The site on this DUF1579 family protein from Ideonella sp. poses a mixed chemical problem. Its strands carry aromatic and aliphatic side chains alongside charged ones, and the neighbouring loops add aspartate and asparagine. A binder has to cover the greasy surface without leaving buried polar groups short of partners. The binder here is a 121-residue nanobody (VHH). All structures and binding effects described are computed estimates, which only experiments could confirm.

Target sequence: MRPIALAALLYAVATTALAANAPEPGLYRPVELQAGVWDAEIQFFDPATGQANGGAKGVQTNVLLGDGHWVTNDLVVHGPAGAAAKPAFQGHGVWGWDPVAKQYVDTWVDTNDGAVRTDFGHWNAETRTMFWTALQPDGQGHSVNYRMTEAYDSDTQRTLTFYQVALQSGRLVKLAEMHFTRRAR

Starting nanobody: QVQLVESGGGSVQAGGSLRLSCAASGYTGNIYRMAWFRQAPGKGDERVAVIETSDGSTNYADSVKGRFTISQDNAKNTVYLQMNSLKPEDTALYYCASAVHPGYLSIYSNWGQGTQVTVSS

A model of the two together, with the target as the first chain:
């Protein structure tokens, strides 16, 4: 085998390996869509009655890491108007495509002093919707089972909907809708 | 819209006690969590006590454990903060907040105006 032929084969194998490990088209699209500063309008729902039950406003600041394979989320929920120095809810997440687990993974912490939460997601490109599954430990040896849908009405408008899974029926009980609008920057 | 009104603040000497009240009104659904927060001059806000209204479970900041007790009335629309063994460091504006869903989404959607607590040495 000639030295040049061996070097060309090694380059071809390496190039093929990188192409074989390349993500499918659109795999990073939901990660990239998150970038920027988003105004949040939040509607809460009573899980017992299904009726709207208060609201809040906030800002989410999202930053892509490196080549846009991961994104950080910083969510601040404002206190009521005229309540200066009131604490906001603050949350921080990091999520992206895990190439080993072959699924989207989110790690989340917030000021409610809950445990670190891990969420697992899948993207439907036809509906532009991310579906999240999460278990939140309650500190008493049990977990609450959550589902989330994150749908993009446009590149600048998305709705994140939170559900709790009812233990006995398996039905989804809506808890909140977060309506995000990206700032024009 | 839930309205939250605090009462029971005042001045007390160190080692004394105060009991704060937070009355909720005007809600059209359930309140799942109530909390007491405080803001001392030159410090950030601190959540000092939380009660889950459905099962009565509580949580406390380390700074107040064993000294403060959060409780609720039978109708679960008023919460109390019993503050014992008060220290000058407990001097703050105390205010309550309510969340309209349990657990993971305990974002406080309503806030009171607060009541001042002053603890002299």
């Amino acid at each position: 085998m000639r030295p040049i032929a061996l070097a060309a084969l090694l380059y071809a194998v390496a190039t093929t390996a990188l192409a074989a490990n390349a993500p499918e088209p659109g795999l990073y699209r939901p990660v990239e869509l998150q970038a920027g500063v988003w105004d949040a309008e939040i509607q809460f729902f009573d899980p017992a009655t299904g009726q709207a039950n208060g609201g809040a406003k906030g800002v989410q600041t999202n930053v892509l890491l490196g080549d846009g394979h991961w994104v950080t989320n910083d969510l601040v929920v404002h206190g009521p108007a005229g309540a200066a120095a009131k604490p906001a809810f603050q949350g921080h997440g990091v999520w992206g495509w895990d190439p080993v687990a072959k699924q989207y993974v989110d790690t989340w912490v917030d000021t409610n002093d809950g445990a670190v939460r891990t969420d697992f997601g899948h993207w439907n490109a036809e509906t532009r919707t991310m579906f999240w599954t999460a278990l939140q430990p309650d500190g008493q040896g049990h977990s609450v089972n959550y589902r989330m849908t994150e749908a993009y009405d446009s590149d600048t408008q998305r709705t994140l909907t939170f559900y709790q899974v009812a233990l006995q029926s398996g039905r989804l009980v809506k808890l909140a809708e977060m309506h995000f609008t990206r700032r024009a920057r | 819209q839930v309205q939250l009104v605090e009462s029971g603040g005042g001045s007390v000497q160190a080692g004394g006690s105060l009991r704060l009240s937070c009355a909720a009104s005007g809600y059209t659904g359930n309140i799942y969590r109530m909390a007491w927060f405080r803001q001392a001059p030159g410090k950030g806000d601190e959540r000092v006590a939380v009660i889950e209204t459905s099962d009565g479970s509580t949580n406390y900041a380390d700074s107040v454990k064993g000294r403060f007790t959060i409780s609720q009335d039978n109708a679960k629309n008023t919460v109390y903060l019993q503050m014992n063994s008060l220290k000058p460091e407990d001097t703050a504006l105390y205010y309550c907040a309510s969340a309209v869903h349990p657990g993971y989404l305990s974002i406080y959607s309503n806030w009171g105006q607060g009541t001042q607590v002053t603890v002299s040495s």

Numbering runs sequentially along each chain and follows no antibody scheme. The starting design engages mainly through its CDR3 loop, with help from the framework. Each mutant is made from, and compared with, the baseline, meaning the best design at that point. All mutations are in the binder.

The first mutant combines R to N at position 33 with L to I at position 105. R33, in CDR1, only grazes target N112, while L105, in CDR3, rests against target F162 and L175. The result is a predicted loss, and the baseline stays. No reliable binding arrangement emerges. Isoleucine branches closer to the backbone than leucine and may fit the hydrophobic patch less well, though losing the arginine could also matter.

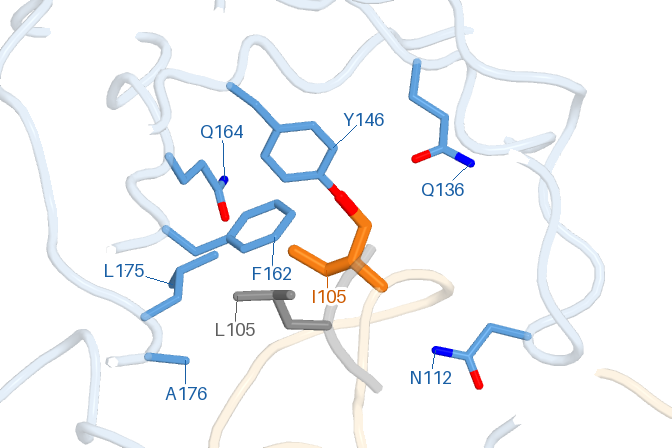
L to I at position 105 near target F162, L175 and A176, with the old side chain gray, the new one orange and target residues blue. Only one of the repeated predictions is pictured each time, with dashes for its possible hydrogen bonds; the text counts only contacts that most of the models share.

Next come Y to L at position 32 and L to D at position 105. Y32, in CDR1, brushes target D46 and P47, and L105 lies on target F162 and L175. A large predicted loss follows, and neither mutation is kept. The mutant cannot be placed with confidence. Burying a carboxylate against nonpolar side chains is costly, which makes the aspartate the likelier cause.

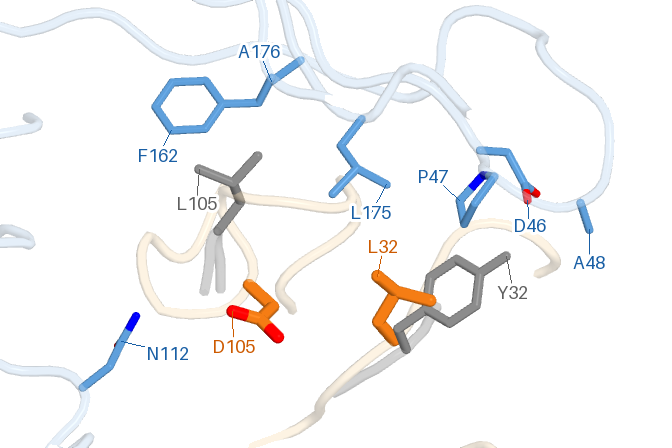
L to D at position 105 and Y to L at position 32, laid onto the earlier design's pose, with target D46, P47, F162 and L175.

Within CDR3, P to K at position 102 is paired with S to G at position 109. P102 has only marginal contact with target P47, Y146 and Q164, and S109 sits against target F44. This is a predicted gain, and both mutations enter the baseline. K102 lies against target D138 and hydrogen bonds to its backbone, while G109 forms a backbone-to-backbone hydrogen bond with target G55. Binder D45 and H101 also gain hydrogen bonds to the backbones of target A81 and F45, respectively. Glycine plausibly lets the loop draw close to the target strand, and removing proline may help it adjust, but their contributions cannot be separated.

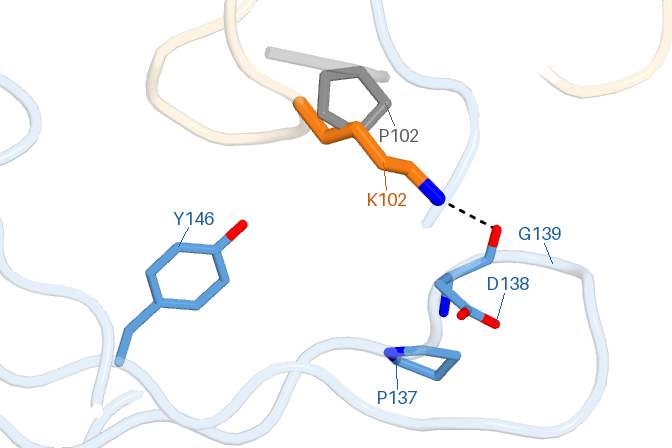
P to K at position 102, with the old binder laid onto the new pose, near target P137, D138 and Y146.

Another CDR3 mutant carries G to R at position 103 and N to A at position 110. The backbone of G103 hydrogen bonds to target D113, and N110 skims target N53 and G54. Predicted binding is essentially unchanged, so the baseline stands. R103 forms a salt bridge with target D113, and A110 has no lasting contact. Binder Y104 and Y108 pick up target Q136 and N112, respectively, but L105 leaves target F44. The new interactions may simply offset those given up.

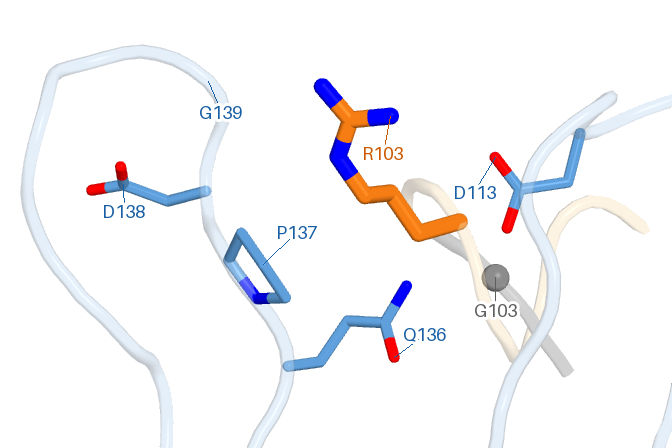
G to R at position 103, with target D113, Q136 and D138.

Y to R at position 108 is tested with G to F at position 109. Y108 lightly touches target G55, A56, A88 and N112, and G109 holds its backbone bond to target G55. The pair produces a large predicted loss and is dropped. No dependable pose results. A phenyl ring could crowd the closely paired backbones, although the new charge beside it may contribute.

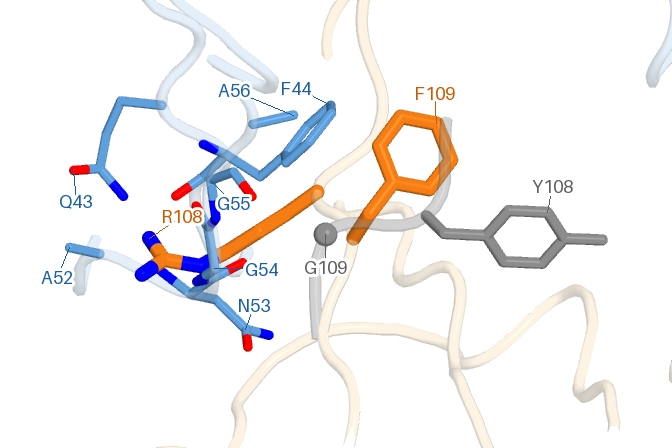
G to F at position 109 and Y to R at position 108, laid onto the earlier design's pose, with target F44, N53, G55 and A56.

The following mutant has N to D at position 30 and Y to M at position 108. In this baseline, N30 in CDR1 has no stable target contact, and Y108 has only its glancing ones. The prediction stays about level, and neither mutation is adopted. D30 remains unengaged, and M108 just reaches target G55 and A56. Binder G29 gains a backbone hydrogen bond to target D46, while binder D45 loses target A81 and L105 loses target F44. Both mutated positions seem peripheral enough to tolerate these replacements.

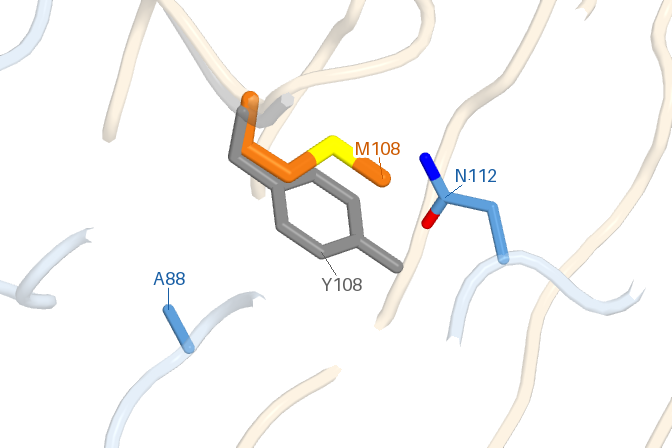
Y to M at position 108, with target A88 and N112.

L to I at position 105 returns, now with S to R at position 106. L105 nestles among target F44, F162, L175 and A176, and the S106 backbone hydrogen bonds to target N112. The mutant shows a predicted loss and is set aside. R106 preserves the backbone bond and leans on target N112, but I105 retains none of leucine's packing and only grazes target M178. This suggests that the patch needs leucine's shape as well as its hydrophobicity, though the arginine could also shift the loop.

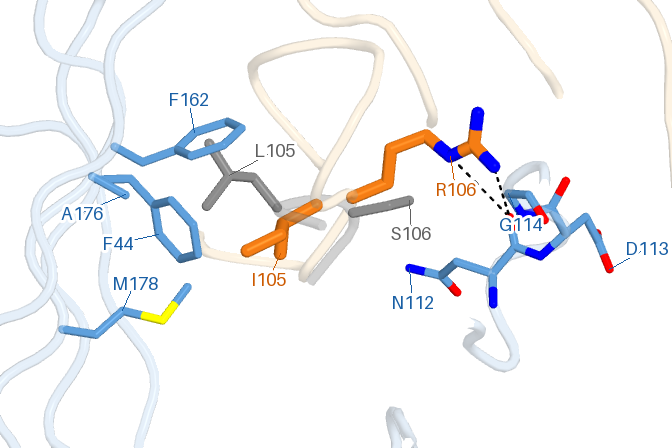
L to I at position 105 and S to R at position 106, with target F44, N112, F162 and M178.

N to W at position 30 accompanies I to F at position 107. N30 has no steady partner, whereas I107, in CDR3, fits against target F44, V77 and F89. The predicted loss is large, and the baseline is retained. With no trustworthy pose to inspect, one reasonable inference is that phenylalanine overfills a space suited to isoleucine. An effect of the bulky tryptophan cannot be excluded.

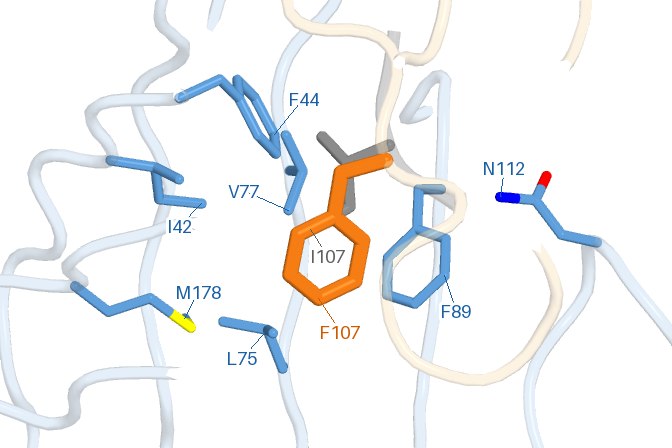
I to F at position 107, with target F44, L75, V77 and F89.

Two glycines are replaced next, by G to H at position 103 and G to L at position 109. Their backbones hydrogen bond to target D113 and G55, respectively. Together the mutations give a large predicted loss and are discarded. The binder's placement becomes uncertain. Since position 103 has already accommodated arginine, crowding at position 109 is the more plausible explanation.

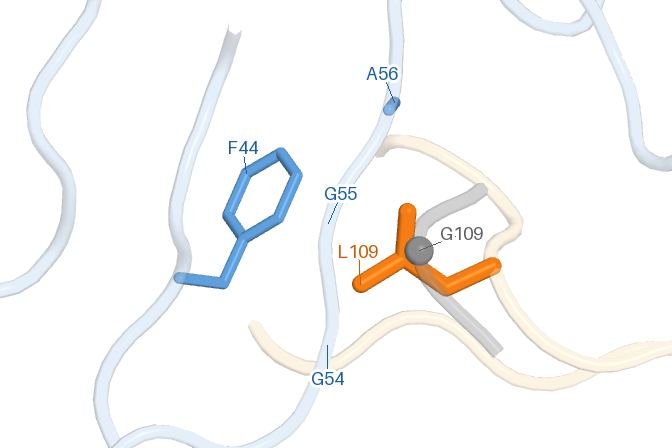
G to L at position 109, with target F44, G54, G55 and A56.

L to T at position 105 is combined with G to N at position 109. L105 covers the target patch around F44 and F162, and G109 pairs with target G55. Here the outcome is a large predicted loss, leaving the baseline as it is. No convincing complex is found. Threonine is shorter and more polar than leucine, and asparagine adds bulk where the backbones meet, so either could be responsible.

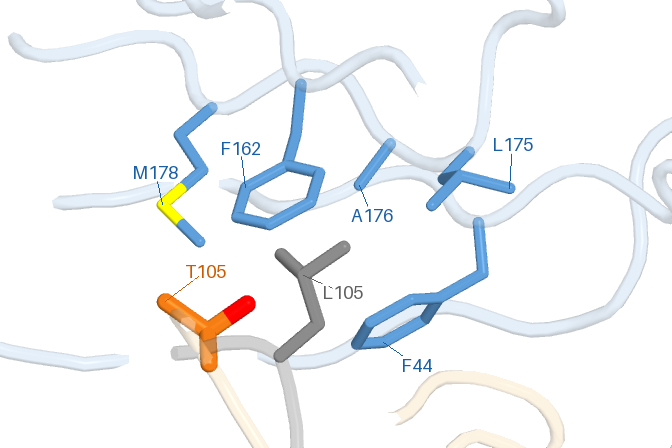
L to T at position 105, with target F44, F162, L175 and A176.

A further mutant joins R to Y at position 33 with G to L at position 109. R33 now lies against target N112 and hydrogen bonds to its backbone, while G109 bonds to target G55. It suffers a large predicted loss and is not kept. Its pose is unresolved. Leucine at position 109 has now fared poorly with two different partners, which points toward that mutation, although removing the arginine may add to the cost.

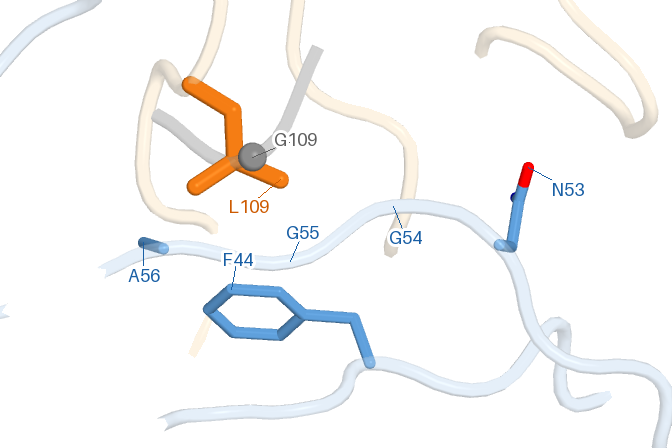
G to L at position 109, with target F44, N53, G54 and G55.

D to S at position 55, in CDR2, comes with V to L at position 100, in CDR3. Binder D55 has no persistent target contact, and V100 scarcely reaches target N53. A predicted gain makes this mutant the new baseline. L100 now sits against target N53, as does binder V2, while S55 remains without a partner. Leucine's extra reach is the likely benefit, though an indirect effect of removing the negative charge is possible.

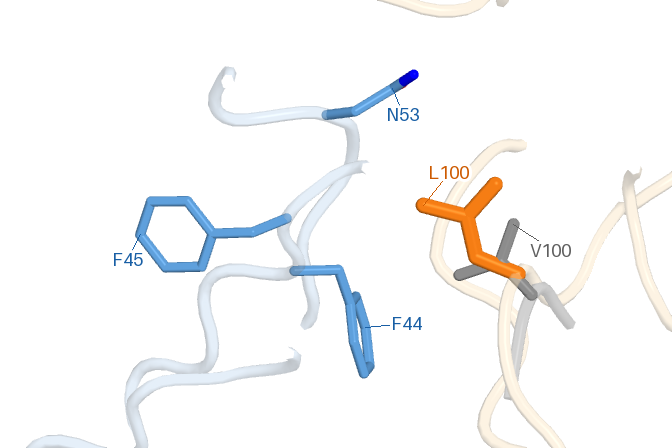
V to L at position 100, with target F44, F45 and N53.

H to Y at position 101 is then paired with G to R at position 103. H101 contacts target P47 and L175 and hydrogen bonds to the backbones of target F45 and L175. G103 at this stage only skims target D110, R117 and Q136. The combination brings a predicted gain, and both mutations are carried forward. Y101 keeps the bond to target F45 and lies against target F44 and L175. R103 makes a backbone hydrogen bond to target D113 and stretches along target D113, R117 and Q136, despite the like charge of R117. Binder S106 adds packing against target N112, while V2 loses its packing with target N53 and T28 its hydrogen bond to target D46. Better coverage of the hydrophobic patch by tyrosine may explain the gain, since the earlier R103 mutant comes out level, but that mutant has a different partner mutation and baseline.

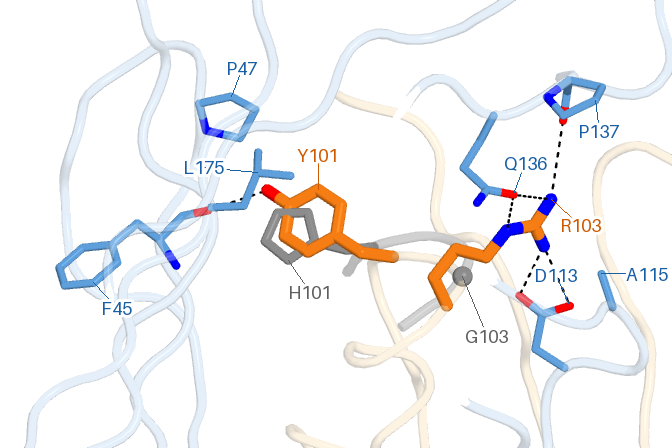
G to R at position 103 and H to Y at position 101, with target F45, D113, Q136 and L175.

L to V at position 105 is tried alongside G to R at position 109. L105 still contacts target F44, F162, L175 and A176, and G109 still bonds to target G55. A large predicted loss rules the pair out. The mutant has no well-defined pose. Valine may be too short to span the patch, and arginine too large for the approach to the target strand.

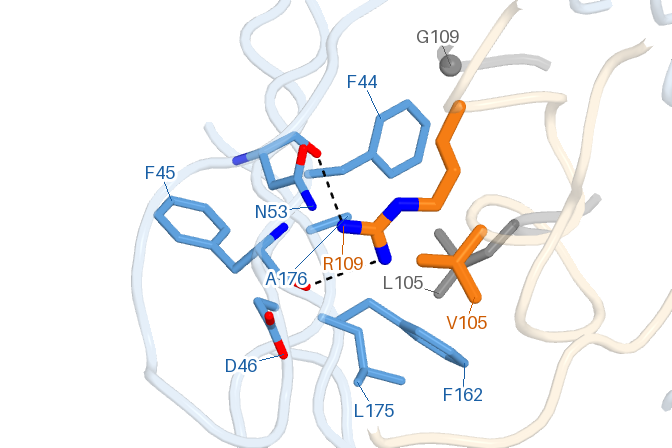
L to V at position 105 and G to R at position 109, with target F44, N53, F162 and L175.

Y to I at position 27 is coupled with G to Y at position 109. Y27, in CDR1, rests on target D46, and G109 makes its backbone bond to target G55. The predicted loss is large, so the baseline holds. I27 makes no stable contact. Y109 lies against target F44, N53 and G54, but the bond to G55 is gone. Further along CDR3, R103 loses its backbone bond to target D113, and Y104 loses its hydrogen bond to target D106 and its contact with target M148. Making room for the ring appears to displace the loop, although the lost CDR1 contact may also count.

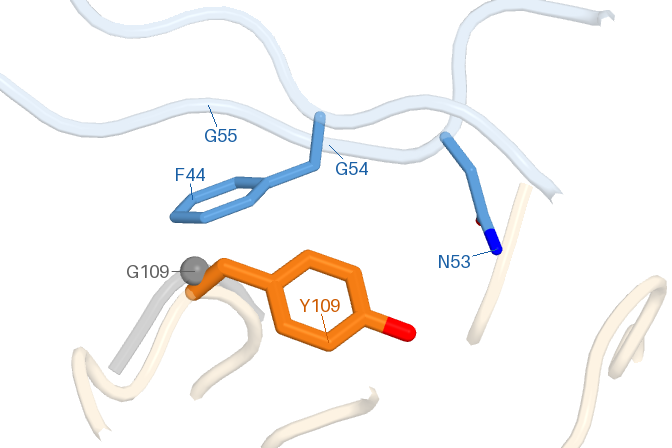
G to Y at position 109, with target F44, N53, G54 and G55.

Another mutant introduces Y to E at position 32 and G to E at position 109. Y32 now brushes target N112 and D113, and G109 pairs with target G55. It gives a large predicted loss and is not adopted. No reliable pose is obtained. E109 could disrupt the backbone pairing, and E32 may be repelled by target D113.

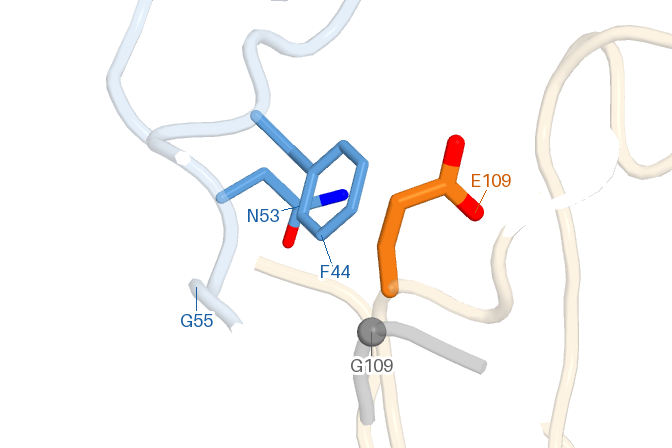
G to E at position 109, with target F44, N53 and G55.

The best design overall carries D to S at position 55, V to L at position 100, H to Y at position 101, P to K at position 102, G to R at position 103 and S to G at position 109. It shows a large predicted gain over the start, and its interface is modelled with confidence.

Final nanobody: QVQLVESGGGSVQAGGSLRLSCAASGYTGNIYRMAWFRQAPGKGDERVAVIETSSGSTNYADSVKGRFTISQDNAKNTVYLQMNSLKPEDTALYYCASALYKRYLSIYGNWGQGTQVTVSS

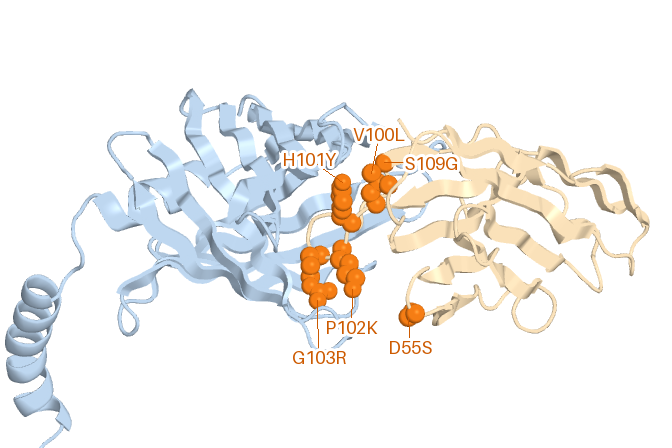
The whole final complex, with the target pale blue, the binder pale orange and side chains that differ from the start as orange spheres.

The predictions favor a CDR3 that combines closely fitted hydrophobic side chains with backbone hydrogen bonds. Binder Y101, L105 and I107 gather around target F44, with an aromatic ring at 101, leucine's shape at 105 and a compact aliphatic group at 107. Binder Y104 is never mutated, but it suits the mixed site, lying against target W108, M148 and F162 while hydrogen bonding to target D106 and D119. Glycine is favored at binder position 109, where the backbone meets target G55. Around this core, L100 reaches target N53, R103 lies along target D113, and R33, R47 and S106 hydrogen bond to target N112. Framework residues F37, D45, Y95 and W111 cover target G79, P80, A81 and A88.

Because every mutant carries two mutations, preferences at single positions remain inferences. The predictions argue most consistently against larger side chains at binder position 109, whatever their chemistry, and against beta-branched, polar or charged replacements for L105. More tentatively, they disfavor an aromatic ring at position 107.